The target was a MerR-like DNA binding protein from Dinghuibacter.

Target sequence: MDQQEWIPAEVFCTHHHIELSLVQAIGDYGLVDISLSEGQVLISTDGLADLERVLRLYGDLGINLEGIEAISFLLERVRSLQHEVRILKARLKAYE

Starting antibody Fv, with each chain numbered sequentially: VH: QVQLQQSGPEVVKPGASVKMSCKASGYTFTDYFMHWVRQKPGQGLDWIGYINPRTGKTDYDEKFKGKATLTSDTSTSTAYMELSSLRSEDTAVYYCARPAGFFFGFDALGYWGQGTLVTVSS VL: DIVMTQSPDSLAVSLGERVTMNCKSSQSVFFKLFNLNLFAWYQQKPGQSPKLLIYWDGERASGVPDRFSGSGSGTDFTLTISSVQAEDVAVYYCQQLLVGSTFGGGTKLEIK

Computed backbone of the complex, before any changes:
């Protein structure tokens, strides 16, 4: 079942006034899913919002692609630690 | 203590412009985006846009492009919003708000000003 | 644009009752790179500024009582108040943060 549609990255790039090479680099870092079909870079319509958010991190916050990737790993660790703290607080409350 | 102190209420005529302020304290002003939100009387919240005080970069919801202009002054830790060509439907409370956490521009809005009432009447 | 649709428009309940309210987005608000839903709930009491209640995947903001909880993912989100108190009279708004920002229309909570 086809629940996902793909568009040429050039459509997105024209709309946002960015170079295709930037979208390719974002994809190469694994920050968003892209596909190659017959030499054409494709973006899933489901991934357009993700790509737009990455572009705002890059352009508006001025975080390079390596930094955006590092943030994703650090956030995963922060969430894991927050979960552990919540569990430990619940256990401590049981002794009160 | 993070505080966002907004300028007082404004009563203006149709066609006029108004510039309101949001003075920030209790944190490093340039570390967080400043957002602006409109609430018309008896209605919900409309996101207007944000400014990055470090760079001056802005982004606006489409319906506010050409209506709202966001600026900031890092020397006074103050964000500004100017609304132009005001009409009666622009009567609302306008809030400034700062993200809650370390990832300015990503986090939910954890700190809000008290709001500035703008009344547009003929 | 991502449209946020809240339901119901209003609720009237007795003190101590369990309440749920819903928010549906027109497209997913899940940001794959950060493995987070860029989503939040706000409370606005009469005459006050909005206050952040719940953000991301159900994290409570500082000072928010544990009777408030958030659940859901992607396009469907639920705010639950396990035992409604008098001070919970407010309008509740959801917000997406993935593409710009959009608020829902609000759910008004009243006490019978």

All structures and outcomes described here were predicted by a model, and none was measured in an experiment.

## Mutant 1: both chains

Asparagine in place of heavy-chain Asp59, tyrosine in place of heavy-chain Phe103, glycine in place of light-chain Phe34 and proline in place of light-chain Leu98 were strongly disfavored by the calculation. In the parent, here the starting design, Asp59 formed a salt bridge with target Arg56, and Leu98 lay against target Ala49 and Arg53. The phenylalanines shared a hydrophobic patch around target Ile71 and Leu75. No reliable pose emerged, and no single mutation could be blamed.

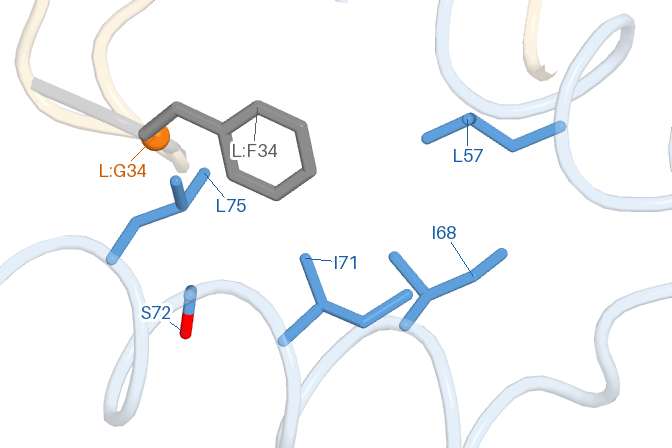
Glycine in place of light-chain Phe34, overlaid on the parent's pose near target Leu57, Ile71 and Leu75, with the old side chain gray, the new residue orange and the target blue. In every panel, a dashed line is a polar contact in that particular model; the description keeps to bonds found in a majority of the models.

## Mutant 2: light-chain 36

The calculation disfavored phenylalanine in place of light-chain Leu36. This CDR-L1 leucine had rested against target Arg79. A rigid ring may have fitted poorly there, although the mutant's placement was too uncertain to tell.

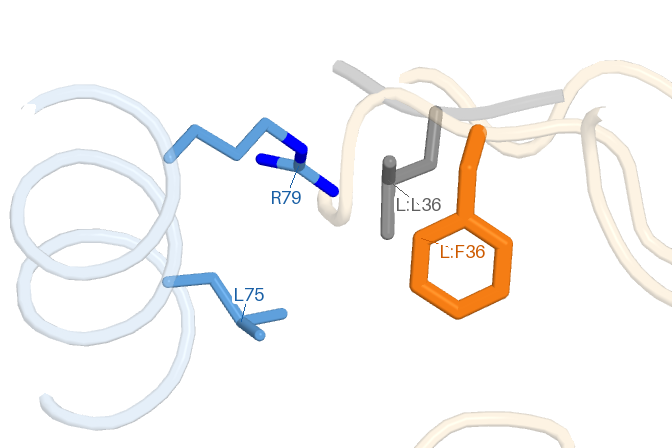
Phenylalanine in place of light-chain Leu36, beside target Leu75 and Arg79.

## Mutant 3: CDR-H3 and CDR-L1

Valine in place of heavy-chain Phe106, with asparagine, histidine and glycine in place of light-chain Lys32, Phe34 and Leu38, was heavily disfavored. Both phenylalanines had contacted target Leu57, Lys32 had paired with target Asp33, and Leu38 had grazed target Arg53. Losing hydrophobic surface and a charge together probably mattered, but the complex could not be modelled confidently.

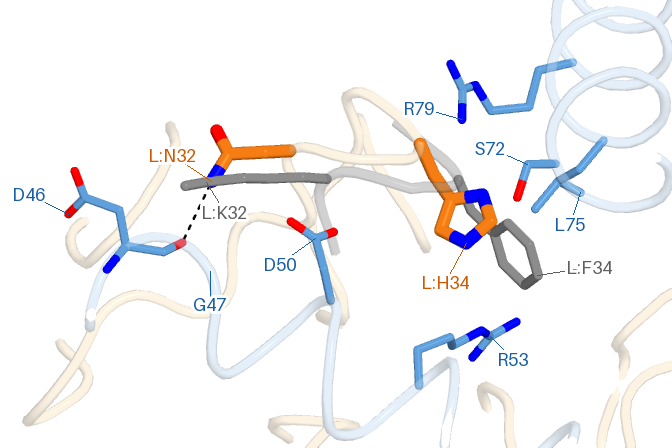
Histidine and asparagine in place of light-chain Phe34 and Lys32, near target Asp50, Ser72 and Leu75.

## Mutant 4: several loops

Asparagine and leucine in place of heavy-chain Lys57 and Phe103, with glutamine and asparagine in place of light-chain Asp57 and Val99, were disfavored. Lys57 had hydrogen-bonded to the backbone of target Gly59, and Asp57 had paired with target Arg79, a salt bridge that neutral glutamine cannot make. Phe103 and Val99 had supplied nonpolar contacts. Without a dependable pose, the cause remained open.

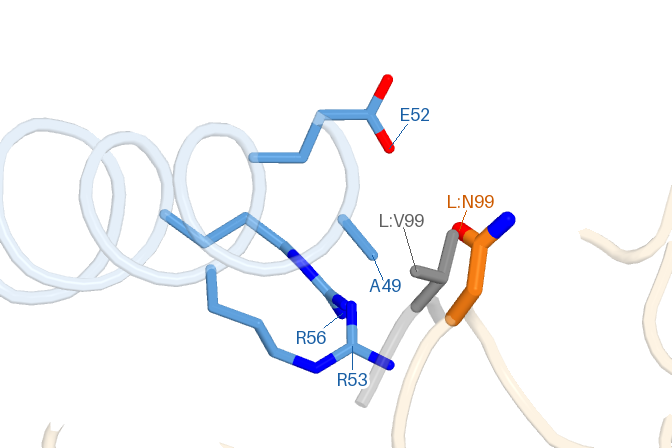
Asparagine in place of light-chain Val99, near target Ala49, Glu52 and Arg56.

## Mutant 5: CDR-H3 and the light chain

The calculation strongly disfavored proline in place of heavy-chain Phe104 combined with glycine, lysine and asparagine in place of light-chain Phe31, Glu59 and Leu97. Phe104 had covered target Leu61, Phe31 had spanned the target helix from Asp50 to Leu57, and the Leu97 backbone had bonded to target Arg53. Lysine also reversed a charge previously paired with target Arg86. Any of these changes might explain the lack of a credible pose.

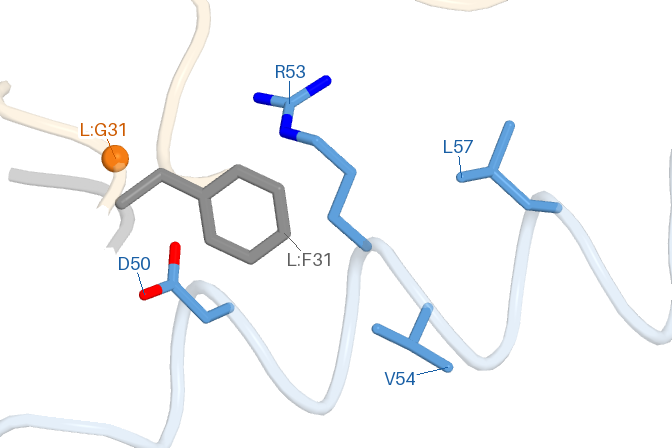
Glycine in place of light-chain Phe31, beside target Asp50, Arg53, Val54 and Leu57.

## Mutant 6: CDR-L1 and CDR-L3

Serine, aspartate, glutamate and threonine in place of light-chain Lys32, Asn35, Asn37 and Val99 were sharply disfavored. Lys32 had paired with target Asp33, the Asn35 backbone had bonded to target Arg79, and Val99 had touched target Ala49, while Asn37 had no stable partner. The more negative CDR-L1 may have suited target Asp33 and Asp50 poorly, though the pose was unresolved.

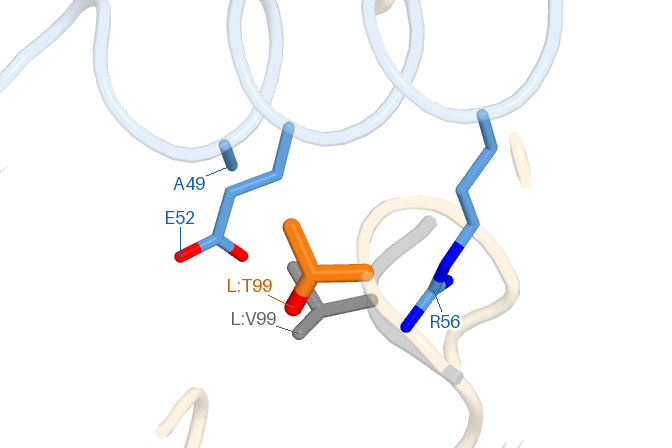
Threonine in place of light-chain Val99, near target Ala49, Glu52 and Arg56.

## Mutant 7: light-chain 98

Aspartate in place of light-chain Leu98 was strongly favored by the calculation. Leucine had lain against target Ala49 and Arg53, bonding to the latter through its backbone. Aspartate stayed against Arg53 and formed salt bridges with it and target Arg56, suggesting that this basic stretch of helix preferred a complementary charge.

The backbones of light-chain Ser28 and Phe30 also gained hydrogen bonds to Arg53. Heavy-chain Tyr50 and Asn52 lost theirs to target Asp60, and heavy-chain Lys57 switched from the backbone of target Gly59 to that of Asp60. This mutant became the parent.

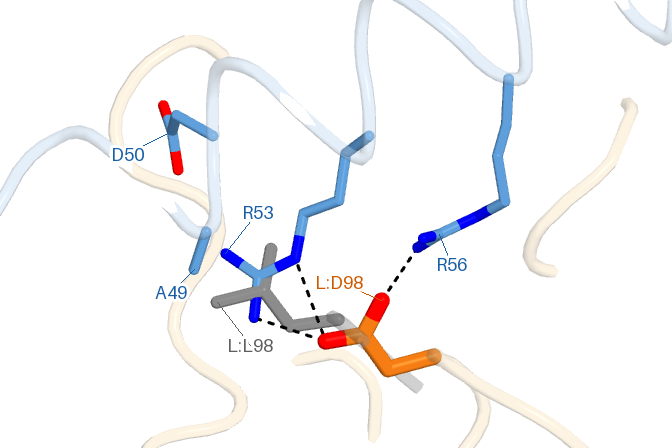
Aspartate in place of light-chain Leu98, beside target Arg53 and Arg56.

## Mutant 8: light-chain 30

Tyrosine in place of light-chain Phe30 was neither favored nor disfavored. Both residues bonded to target Arg53 through their backbones, so the added hydroxyl apparently had little to do.

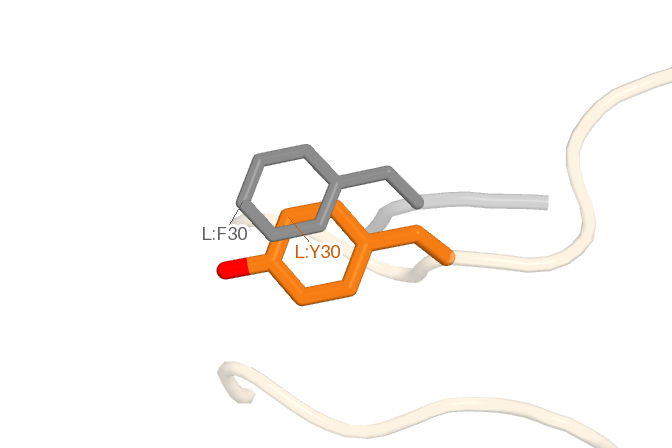
Tyrosine in place of light-chain Phe30, with no target residue close enough to draw.

## Mutant 9: light-chain 34

Glycine in place of light-chain Phe34, this time alone, was disfavored. The ring had nestled among target Leu57, Ile71, Ser72 and Leu75, whereas glycine only skimmed target Leu75, Glu76 and Arg79. Neighboring light-chain Phe31 and Leu33 lost hydrophobic contacts too. New salt bridges to target Arg86 and Lys93 evidently did not compensate for uncovering this patch.

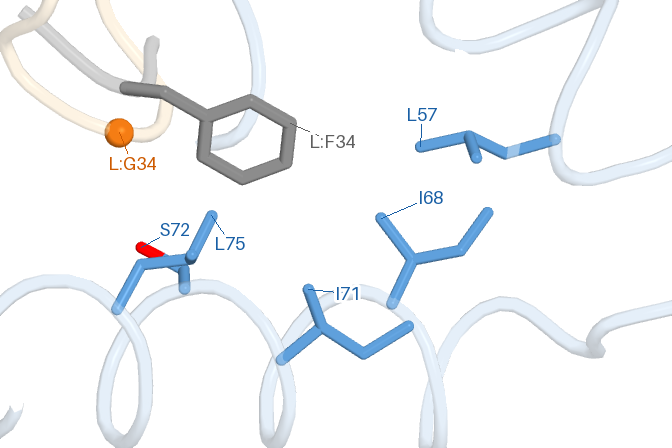
Glycine in place of light-chain Phe34, facing target Leu57, Ile71, Ser72 and Leu75.

## Mutant 10: light-chain 30, 32, 98 and 99

The calculation strongly disfavored leucine, serine, leucine and threonine in place of light-chain Phe30, Lys32, Asp98 and Val99, respectively. The pose shifted, position 30 lost its bond to target Arg53, and positions 32 and 98 lost their salt bridges. Ser32 hydrogen-bonded to target Asp50 and Thr99 to target Glu52, but these seemed poor substitutes. Reversing the gain at position 98 probably contributed.

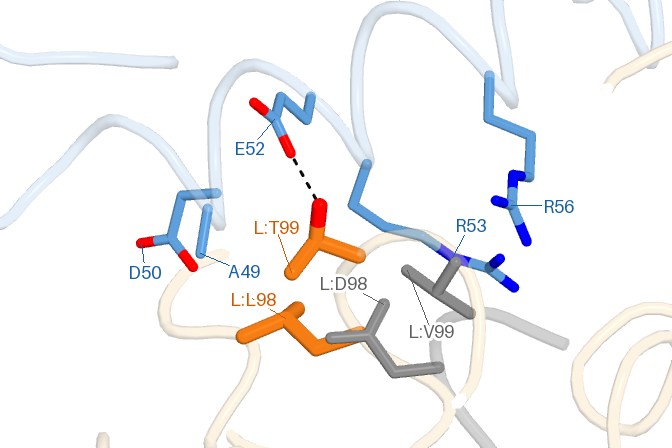
Leucine and threonine in place of light-chain Asp98 and Val99, near target Glu52, Arg53 and Arg56.

## Mutant 11: loops and framework

Arginine and isoleucine in place of heavy-chain Lys57 and Phe106, with glycine and phenylalanine in place of light-chain Leu36 and Tyr55, were heavily disfavored. Arginine preserved a salt bridge to target Asp60, and framework Tyr55 had only brushed target Gln82. The likelier costs were at position 106, which lost target Arg53 and Leu57, and position 36, which lost target Leu75.

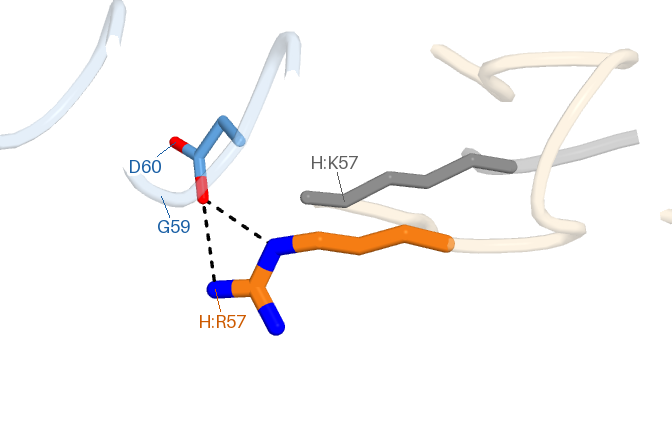
Arginine in place of heavy-chain Lys57, beside target Gly59 and Asp60.

## Mutant 12: heavy-chain loops and CDR-L2

Asparagine, leucine and tyrosine in place of heavy-chain Thr55, Phe103 and Phe106, with aspartate in place of light-chain Glu59, were favored by the calculation. Tyr106 retained the ring's contacts with target Arg53 and Leu57, adding hydrogen bonds to target Arg56 and the Arg53 backbone. Asp59 formed a salt bridge with target Arg79, which glutamate had scarcely reached. Leu103 met target Ile71 more lightly than phenylalanine had, and position 55 remained free.

The new polar contacts plausibly outweighed backbone hydrogen bonds lost elsewhere, although no mutation was isolated. This mutant became the parent.

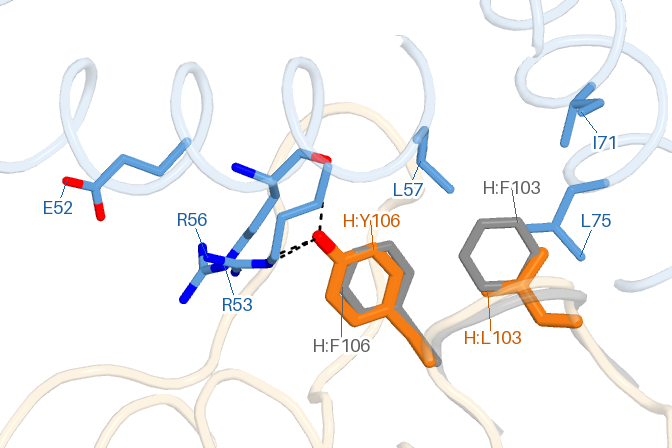
Tyrosine and leucine in place of heavy-chain Phe106 and Phe103, near target Arg53, Arg56, Leu57 and Ile71.

## Mutant 13: light-chain 30

On the new parent, tyrosine in place of light-chain Phe30 again made no appreciable difference. The backbone bond to target Arg53 persisted, and heavy-chain Phe104 gained contact with target Leu61. The parent was retained.

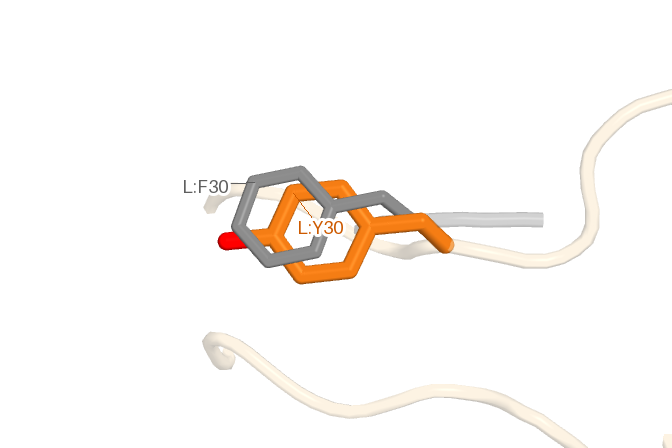
Tyrosine in place of light-chain Phe30, with no target residue within drawing range.

## Mutant 14: CDR-L1 and CDR-L2

Tyrosines in place of light-chain Phe31 and Leu33, with glycine and glutamate in place of light-chain Asp57 and Asp59, were disfavored. Tyr33 and Glu59 broadened their contacts, the latter pairing with target Arg79 and Arg86, while position 57 had little to lose. Tyr31, however, no longer reached target Val54 and Leu57, and light-chain Asp98 sat less closely against target Arg53. These losses along the helix may have outweighed the gains.

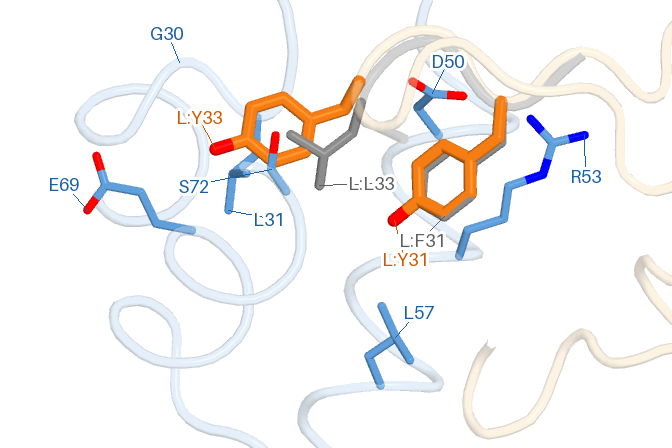
Tyrosines in place of light-chain Leu33 and Phe31, near target Leu31, Asp50, Arg53 and Leu57.

## Mutant 15: light-chain loops

The calculation disfavored histidine, leucine, glutamate and arginine in place of light-chain Leu38, Asp57, Asp59 and Val99. Position 38 withdrew from target Arg53, as did heavy-chain Tyr106, and position 59 lost its salt bridge to target Arg79. Positions 57 and 99 made little contact before or after. A looser hold on these arginines was a plausible cause, despite added hydrophobic contacts from CDR-H3.

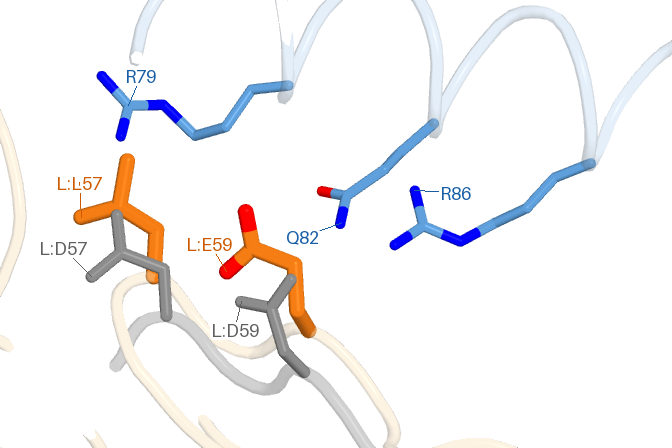
Glutamate and leucine in place of light-chain Asp59 and Asp57, near target Arg79, Gln82 and Arg86.

## Mutant 16: heavy-chain 54

Lysine in place of heavy-chain Arg54 was essentially neutral in the calculation. The charge was conserved, and neither side chain engaged the target consistently. The parent was kept.

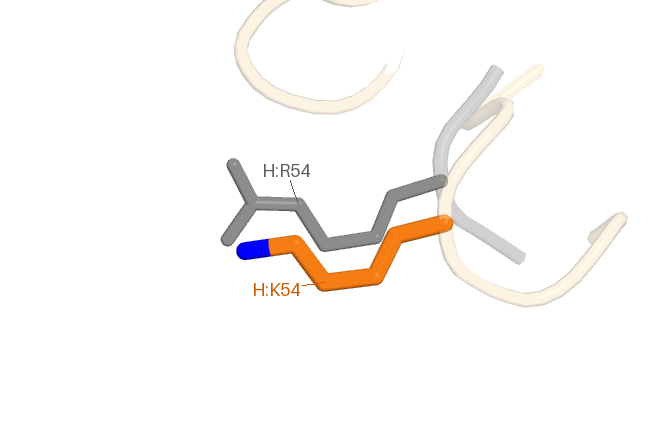
Lysine in place of heavy-chain Arg54, with no target residue near enough to show.

## The resulting design

Mutant 12 was the best overall, strongly favored over the starting design and with a confidently predicted interface. It carried heavy-chain Asn55, Leu103 and Tyr106, and light-chain Asp59 and Asp98.

Final sequence: VH: QVQLQQSGPEVVKPGASVKMSCKASGYTFTDYFMHWVRQKPGQGLDWIGYINPRNGKTDYDEKFKGKATLTSDTSTSTAYMELSSLRSEDTAVYYCARPAGFLFGYDALGYWGQGTLVTVSS VL: DIVMTQSPDSLAVSLGERVTMNCKSSQSVFFKLFNLNLFAWYQQKPGQSPKLLIYWDGDRASGVPDRFSGSGSGTDFTLTISSVQAEDVAVYYCQQLDVGSTFGGGTKLEIK

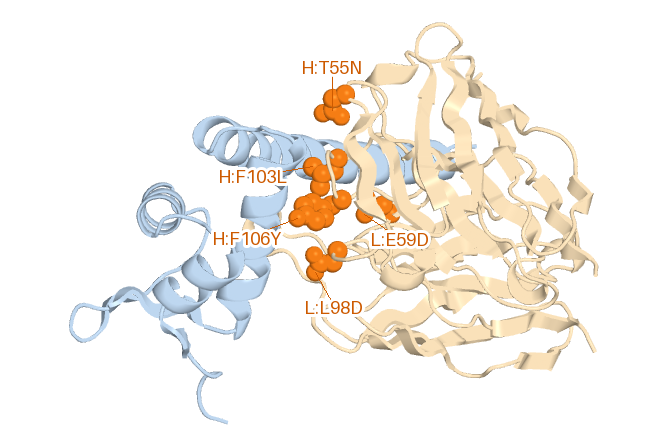
The final complex, with the target pale blue, the binder pale orange and the side chains that differ from the start as orange spheres.

The predictions favored a binder that surrounded target Arg53 and Arg56. The clearest preference was for aspartate at light-chain 98, supported by backbone hydrogen bonds from CDR-L1. An aromatic ring at heavy-chain 106 appeared useful, with tyrosine adding hydrogen bonds, whereas valine and isoleucine occurred only in disfavored combinations.

The hydrophobic surface around target Leu57, Ile71 and Leu75 was best served by phenylalanine at light-chain 34 and, less certainly, 31, with leucine alongside at 36. Complementary charges completed the modelled interface: light-chain Lys32 with target Asp33, heavy-chain Lys57 with target Asp60, and light-chain Asp59 and Asp66 with target Arg79 and Lys93. Light-chain 30 and heavy-chain 54 tolerated conservative mutations. The predictions argued against removing the ring at light-chain 34, adding one at 36, or trading the contacts around target Arg53 for others at the periphery.